The target, a bacterial STAS/SEC14 domain-containing protein, has the sequence: MSVIRVEAQLTPGQLLEAVAQLPRSELKRFAEKVLALVPRQDRGRLSRTESSLLKKINQGVPEDLQARFDALVAKRQIGDLAAAEHDELLSLTEQLEALDAKRVGYLAELARYRRTSLPDLMTELGIKQPPYA

The starting design, an 80-residue minibinder with three helices, has the sequence: DDDDDDEERLRSLKLDLQELGFRLAHSIAFRYSSNGDADSLDAAVALYFSIRSFKQEILKSGDKEKIEKAIAEFAALLRQ

The predicted pose of the binder on its target:
């Protein structure tokens, strides 16, 4: 009789419950394991000075990308979004999320340097929550 | 045709899941970064990417029932 291994990805609820129970050393190990699985291009480059981190954080979202996203969100809100525009909005949202993932990484690194939280850092920098309608 | 309605509903569910997943990942990351401690900041980023990865796998599946279930779970977690 063979042993069947089930490797299931945790749901967010299961993940939060597990992480809340971890002692500090296990929390660090968890973070290292998860971040090692994230492709380098998706989480941005580390080893930054505060000045270079601020530059990366302030790059923002391309203006044309943001404008098109906002237009499609407005059309969805009034029920005027065509099928092809649904597909476009899905694609634009993924592009915005990919940029945000890099920015979250830069913000976390700067927060570590300044010994502050992400919400406090965003307030200090005058940054609003990610663009989402 | 019922097939057209099903395709339109699936598109709408995908947009809803993307919105909720994006909000959830940020909400969780901000919650865990409250003290600026290096281990909690690393955990916050790890949680952000884990939630994003789970959402992306569900979206990629194209499975309407999985997407609906994830929407319900994400909404419940956001209410906490």
């Amino acid at each position: 009789m063979s042993v069947i291994r089930v490797e299931a990805q945790l749901t967010p609820g299961q993940l939060l419950e597990a992480v809340a129970q971890l002692p500090r050393s296990e929390l660090k190990r968890f973070a290292e394991k998860v971040l090692a699985l994230v492709p380098r291009q998706d989480r941005g480059r580390l080893s930054r000075t505060e000045s270079s981190l601020l530059k990366k954080i302030n790059q923002g979202v391309p203006e044309d990308l943001q404008a098109r996203f906002d237009a499609l969100v407005a059309k969805r809100q009034i029920g005027d979004l065509a099928a092809a525009e649904h597909d476009e909005l899905l694609s634009l949202t993924e592009q915005l999320e990919a940029l945000d993932a890099k920015r979250v990484g830069y913000l976390a690194e700067l927060a570590r340097y300044r010994r502050t939280s992400l919400p406090d850092l965003m307030t200090e920098l005058g940054i609003k929550q990610p663009p989402y309608a | 045709d019922d097939d057209d309605d099903d395709e339109e509903r699936l598109r709408s569910l995908k947009l809803d899941l993307q919105e909720l997943g994006f909000r959830l990942a940020h909400s969780i990351a901000f919650r865990y970064s409250s003290n600026g401690d290096a281990d909690s900041l690393d955990a916050a980023v790890a949680l952000y990417f884990s939630i994003r990865s789970f959402k992306q796998e569900i979206l990629k599946s194209g499975d309407k029932e999985k997407i609906e279930k994830a929407i319900a779970e994400f909404a419940a977690l956001l209410r906490q």

The site is mostly helical. The binder's first helix runs from the target's Arg76 and His86, past Glu97 and Asp100, to loops bearing Leu118's neighbors and Tyr132. Its second helix lies against target residues including Ala31, Val34, Val104 and Arg112, and its third meets the target's Pro12. All structures and outcomes here are computed predictions, untested by experiment. Each variant is compared with its parent, the best design up to that point.

The mutation R23L replaces an arginine in the binder's first helix that only grazes the target's Tyr132. The variant is predicted to be strongly affinity-enhancing and becomes the parent. Leu23 itself just brushes the target's Pro130, Pro131 and Tyr132, but binder Ser27 now rests against Tyr132, and binder Leu41 reaches the target's Ala108 and Leu118. A compact, uncharged side chain probably suits this proline-rich loop better than a long cation.

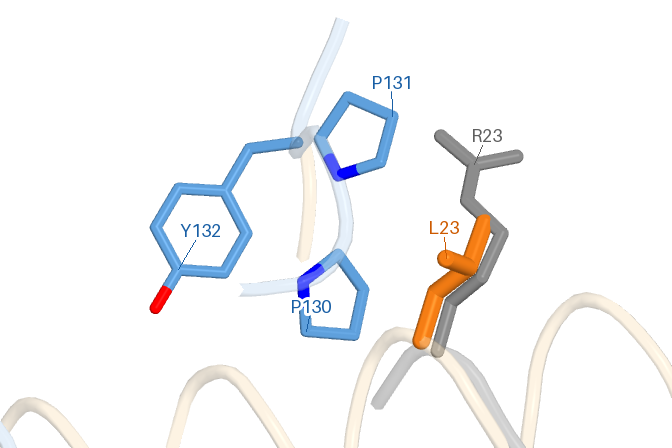
R23L beside target Pro130, Pro131 and Tyr132, with the old side chain gray, the new one orange and target residues blue. These views use one predicted model apiece and draw its polar contacts as dashes; the text counts only contacts that most of the models share.

F30Y adds a hydroxyl to the binder's Phe30, a first-helix residue lying against the target's Pro119 and Gln129. The model suggests that this leaves affinity far lower than before. Tyr30 keeps both partners and adds the target's Met122 and Pro130, while binder Arg52 loses its salt bridge to target Glu94. The hydroxyl may be costly to bury among largely nonpolar neighbors.

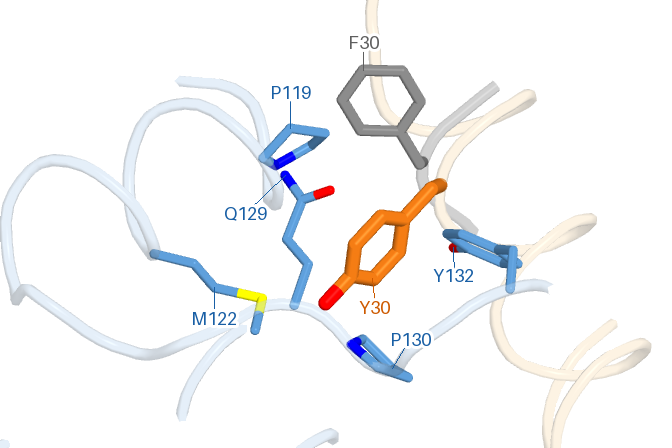
F30Y among target Pro119, Met122, Gln129 and Pro130.

S33L and L41Y together enlarge binder residues that share a partner, the target's Leu118. Ser33 touches it from the first helix, and Leu41 from the second, while also meeting target Ala108, Ala111 and Arg112. In this variant the binder's predicted hold is much weaker, and no reliable bound arrangement emerges. Crowding around Leu118 is plausible, though neither mutation can be blamed individually.

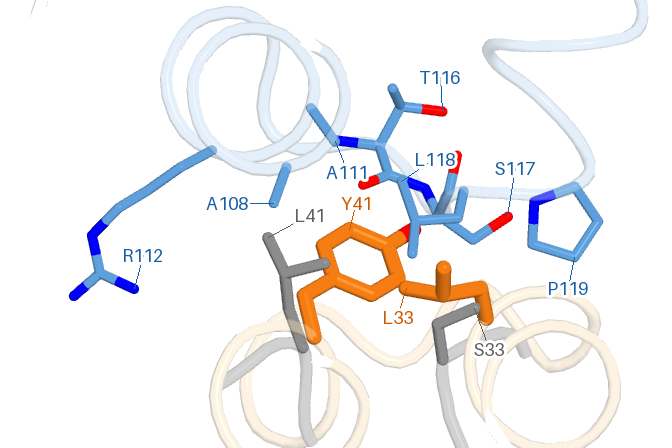
S33L and L41Y laid onto the parent's pose, near target Ala108, Ala111, Arg112 and Leu118.

D16Y and D42Y replace binder aspartates that form salt bridges, Asp16 in the first helix with target Arg76 and Asp42 in the second with target Arg112. Predicted binding trails that of the parent by a wide margin, and the model cannot place the binder with confidence. Tyrosine is bulky and offers arginine no opposite charge, a likely explanation, although the cost at each position is unknown.

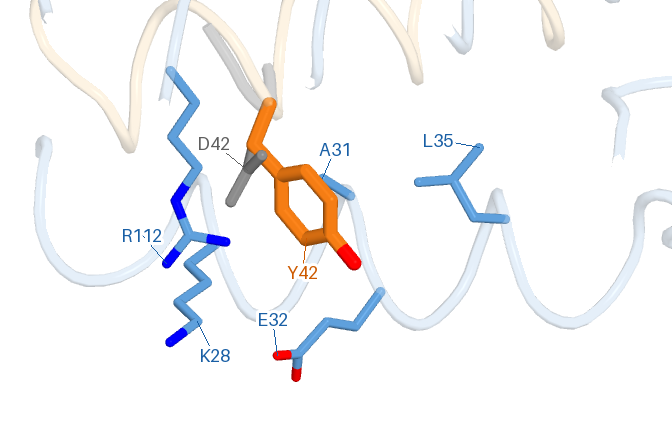
D42Y near target Lys28, Ala31, Leu35 and Arg112.

F30L exchanges the binder ring that meets target Pro119 and Gln129 for a smaller, branched side chain. In this parent, the mutation is expected to worsen binding greatly. Leu30 retains both contacts and adds the target's Leu118, while binder Leu41 slips off target Ala108. These modest changes do not explain so large a drop.

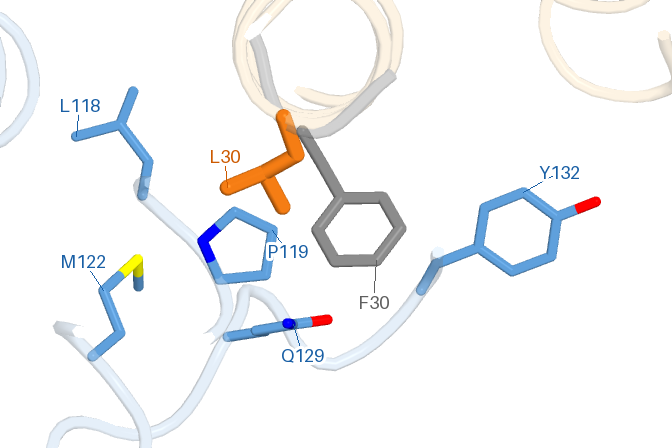
F30L near target Leu118, Pro119 and Gln129.

Y48H alters a tyrosine in the binder's second helix that hydrogen-bonds to target Asp100 and rests on target Ala101 and Val104. In the prediction, it renders the binder much less sticky toward the target, with no dependable pose. Histidine is shorter and more polar, and probably cannot both cover the nonpolar patch and reach the carboxylate.

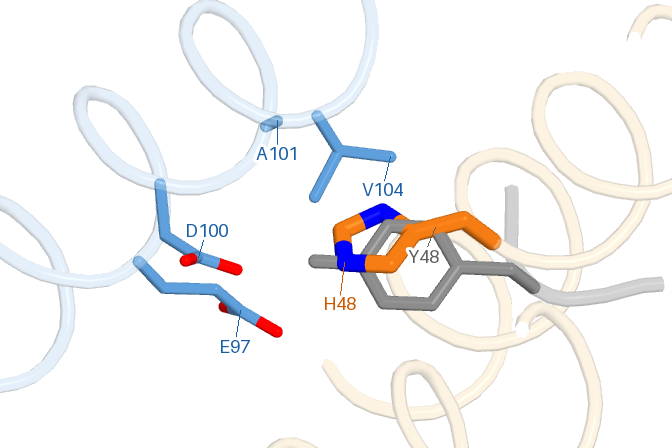
Y48H facing target Glu97, Asp100, Ala101 and Val104.

R52N shortens and neutralizes the binder's Arg52, which extends from the second helix to pair with target Glu94 and touch target Ala101. The variant is predicted to be sharply affinity-lowering. Its placement on the target is uncertain, but asparagine presumably lacks the reach and charge that suit this acidic stretch.

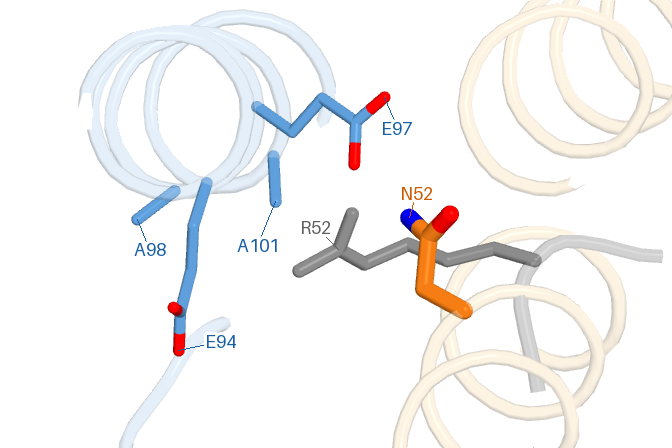
R52N opposite target Glu94, Glu97 and Ala101.

Y32F removes the hydroxyl from the binder's Tyr32, a first-helix residue in only faint contact with target Ala20. The model suggests that affinity ends up far below the parent's. Phe32 settles against target Leu27, while binder Asp37 loses a salt bridge to target Arg24 and binder Gln18 loses a backbone hydrogen bond to target Leu90. Such scattered changes suggest that the binder shifts, though the hydroxyl's role is unclear.

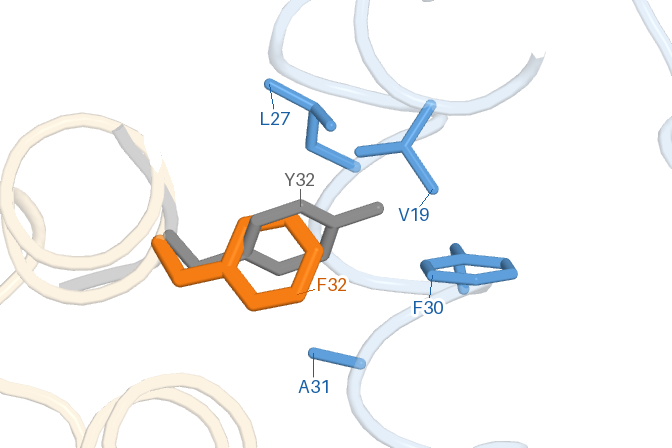
Y32F near target Val19, Leu27, Phe30 and Ala31, with the parent laid onto the new pose.

Q18H and Y48W change both long binder helices. Gln18 touches target Leu90 and Thr93 and bonds to the Leu90 backbone, while Tyr48 bonds to target Asp100 and covers Ala101 and Val104. The binder's modelled hold is much weaker in this variant. His18 keeps Thr93 and hydrogen-bonds to target Glu97. Trp48 stays on the same patch but loses the bond to Asp100. That loss may matter, as the Y48H result also suggests, but the pair cannot be separated here.

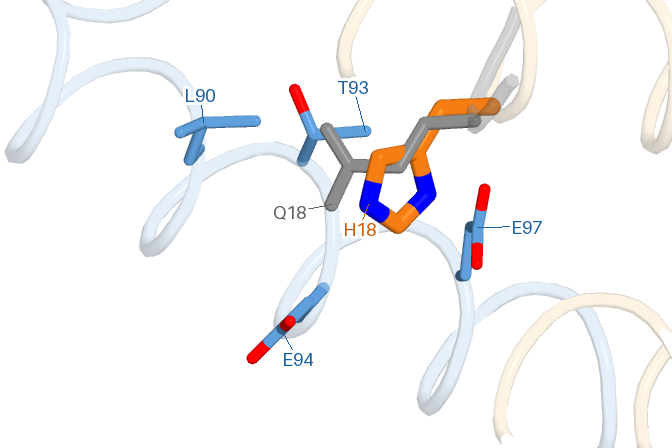
Q18H near target Leu90, Thr93, Glu94 and Glu97.

A38L and A46P replace alanines in the binder's second helix. Ala38 skims target Arg112, and Ala46 nestles against target Ala31 and Val34. Computed binding falls far short of the parent's. Leu38 makes fuller contact with Arg112, but Pro46 has no lasting partner, and binder Ala43 and Phe49 lose target Leu27 and Val38, respectively. Proline lacks the amide hydrogen that a helix needs and is the likelier cause, though it is not tested alone.

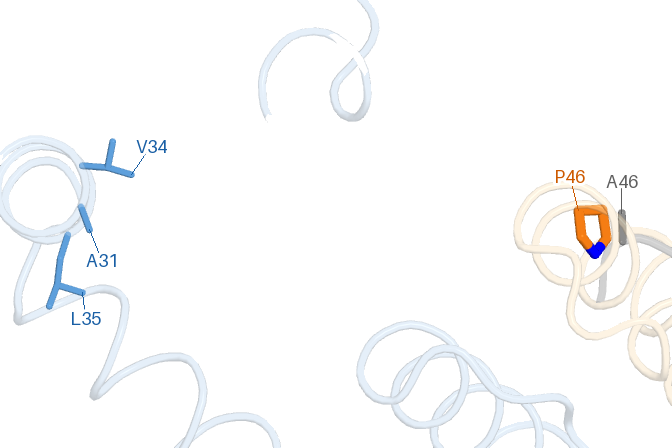
A46P opposite target Ala31, Val34 and Leu35.

R52L puts a nonpolar residue in place of the binder arginine that meets target Glu94 and Ala101. This mutation is expected to worsen binding considerably. Leu52 makes no persistent contact with the target. Since leucine favors helices and fares badly just as asparagine does, the position probably needs arginine's length, its charge, or both.

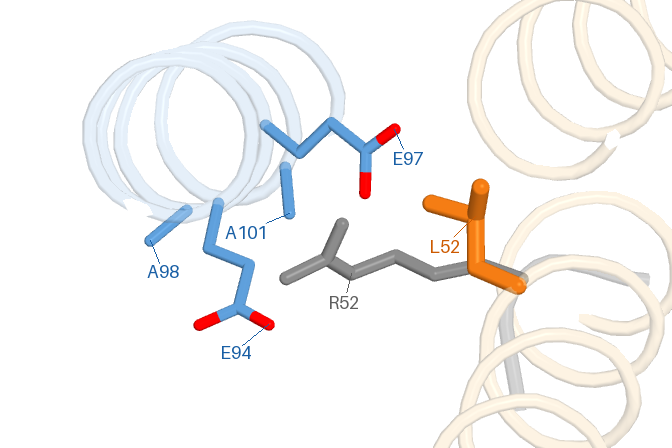
R52L opposite target Glu94, Glu97 and Ala101.

Q18H next appears with S34A, both in the binder's first helix. Gln18 sits against target Leu90 and Thr93, and Ser34 lightly touches target Ser117 and Pro119. The pair renders the binder stickier in the prediction, and both mutations pass into the new parent. His18 again hydrogen-bonds to target Glu97, while Ala34 merely grazes Ser117. The new bond or alanine's preference for helices could be responsible, and the gain comes even though binder Arg52 loses its bridge to target Glu94. Histidine is evidently tolerated here, which casts more suspicion on Y48W in the earlier pairing.

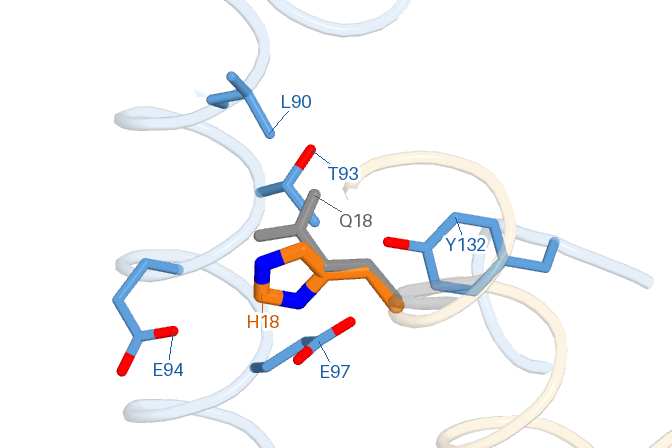
Q18H beside target Leu90, Thr93, Glu94 and Glu97.

L41K introduces a charge at the binder's Leu41, which in this parent lies against target Ala111, Arg112 and Leu118. The variant is predicted to be strongly affinity-lowering. Lys41 turns toward the target's Thr116 and Ser117 and bonds to the Thr116 backbone. This seems a poor exchange for nonpolar packing, especially with the target's positive Arg112 and Arg115 nearby.

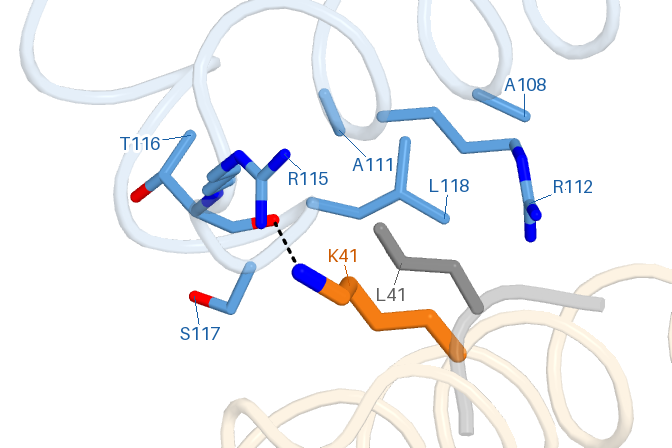
L41K among target Ala111, Arg112, Arg115, Thr116, Ser117 and Leu118.

S12E lengthens the binder's Ser12, which hydrogen-bonds to target Arg76 from early in the first helix. The model suggests that this leaves affinity higher than before, and the variant becomes the parent. Glu12 forms a salt bridge with Arg76 and also rests against and hydrogen-bonds to target His86. Its negative charge and longer reach probably let it engage both residues well.

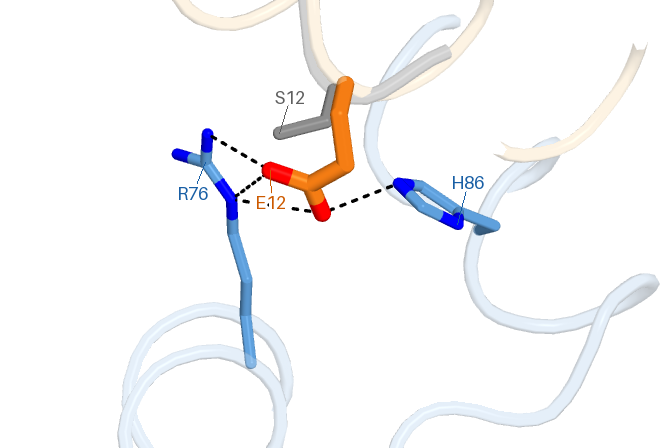
S12E with target Arg76 and His86.

Q56L changes a residue in the binder's second helix that has no stable target contact in this parent. The binder's predicted hold is essentially unchanged, and the parent is kept. Leu56 finds no partner either, so its nonpolar surface apparently has nothing to cover.

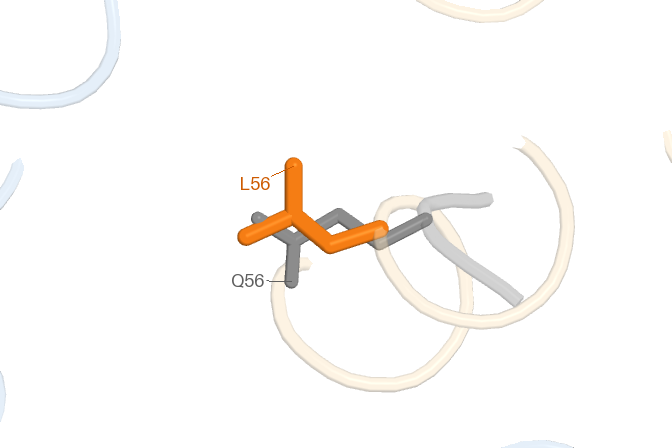
Q56L, with no target residue close enough to be drawn.

E8Y replaces the binder's Glu8, near the start of the first helix and just within reach of target His86. Predicted binding resembles that of the parent, so the mutation is not retained. Tyr8 does lie against His86, but this contact at the rim seems to add little.

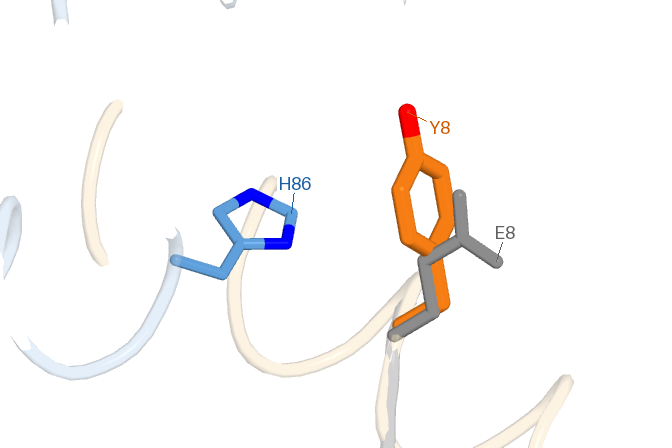
E8Y beside target His86.

E12D trims a methylene from the binder glutamate that engages target Arg76 and His86. The mutation is expected to worsen binding, and Glu12 stays. Asp12 preserves the salt bridge and the hydrogen bond but no longer lies against His86, and binder Glu19 and Phe22 lose target Tyr132. Charge alone thus seems insufficient. The shorter side chain may pull the helix out of position, and aspartate is also a poorer helix former.

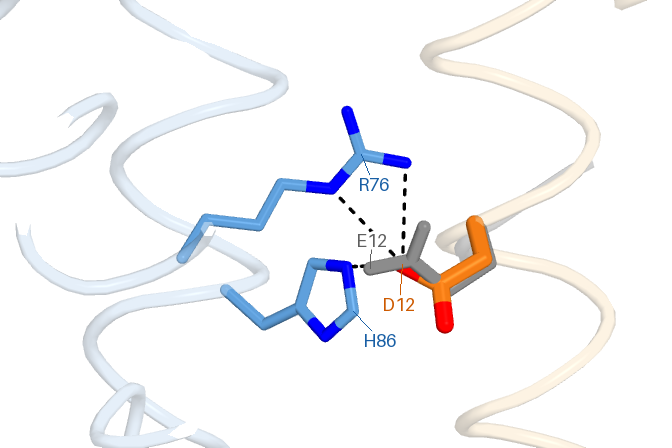
E12D with target Arg76 and His86.

F30L returns in the current parent, where the binder's Phe30 touches target Pro119 and Met122. This time the modelled binder is about as sticky as before, and phenylalanine is kept. Leu30 contacts target Leu118 and Pro119. The contacts do not reveal why the earlier penalty disappears, but the contrast suggests that a mutation's effect depends on the surrounding sequence.

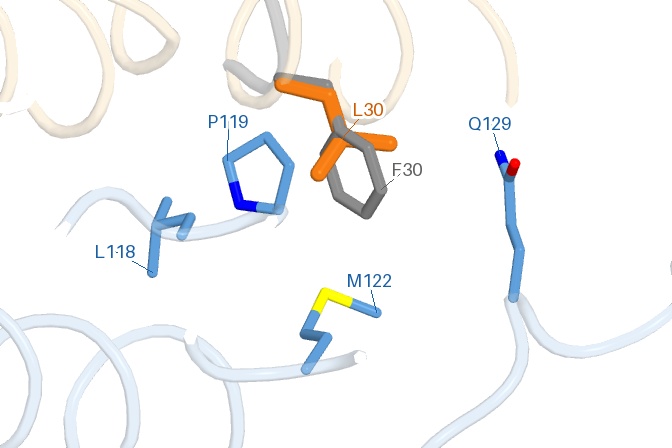
F30L near target Leu118, Pro119, Met122 and Gln129.

The best design carries S12E, Q18H, R23L and S34A. It has a confidently modelled interface and is predicted to bind far better than the starting design. Its sequence is: DDDDDDEERLRELKLDLHELGFLLAHSIAFRYSANGDADSLDAAVALYFSIRSFKQEILKSGDKEKIEKAIAEFAALLRQ

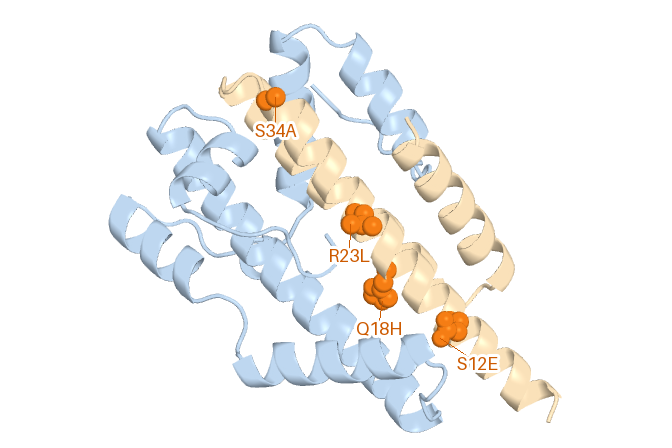
The final complex, with the target pale blue, the binder pale orange and side chains that differ from the start as orange spheres.

For this target, the predictions favor a nonpolar center bordered by matched charges. On the binder's first helix, they favor glutamate over serine or aspartate at position 12, facing target Arg76 and His86, and leucine over arginine at 23, beside the target's proline-rich loop. They support His18, bonded to target Glu97, in combination with Ala34. Tyrosine is preferred to phenylalanine at 32, while phenylalanine is the most dependable choice at 30.

On the second helix, the predictions favor leucine at 41 against target Ala111 and Leu118, tyrosine at 48 to span target Asp100 and Val104, and arginine at 52 along the acidic target helix. Evidence from paired mutations also argues for keeping the binder's small Ser33 and Ala46, and its Asp16 and Asp42 opposite target arginines. The third helix rests on target Pro12 through Phe74 and Leu77, which remain untested.

The predictions disfavor a positive charge at binder position 41, a hydroxyl on the ring at 30 and shorter neutral residues at 52, and probably also extra bulk around target Leu118 and proline within the second helix. Tyrosine at 8 and leucine at 56, both on the periphery, bring no predicted benefit.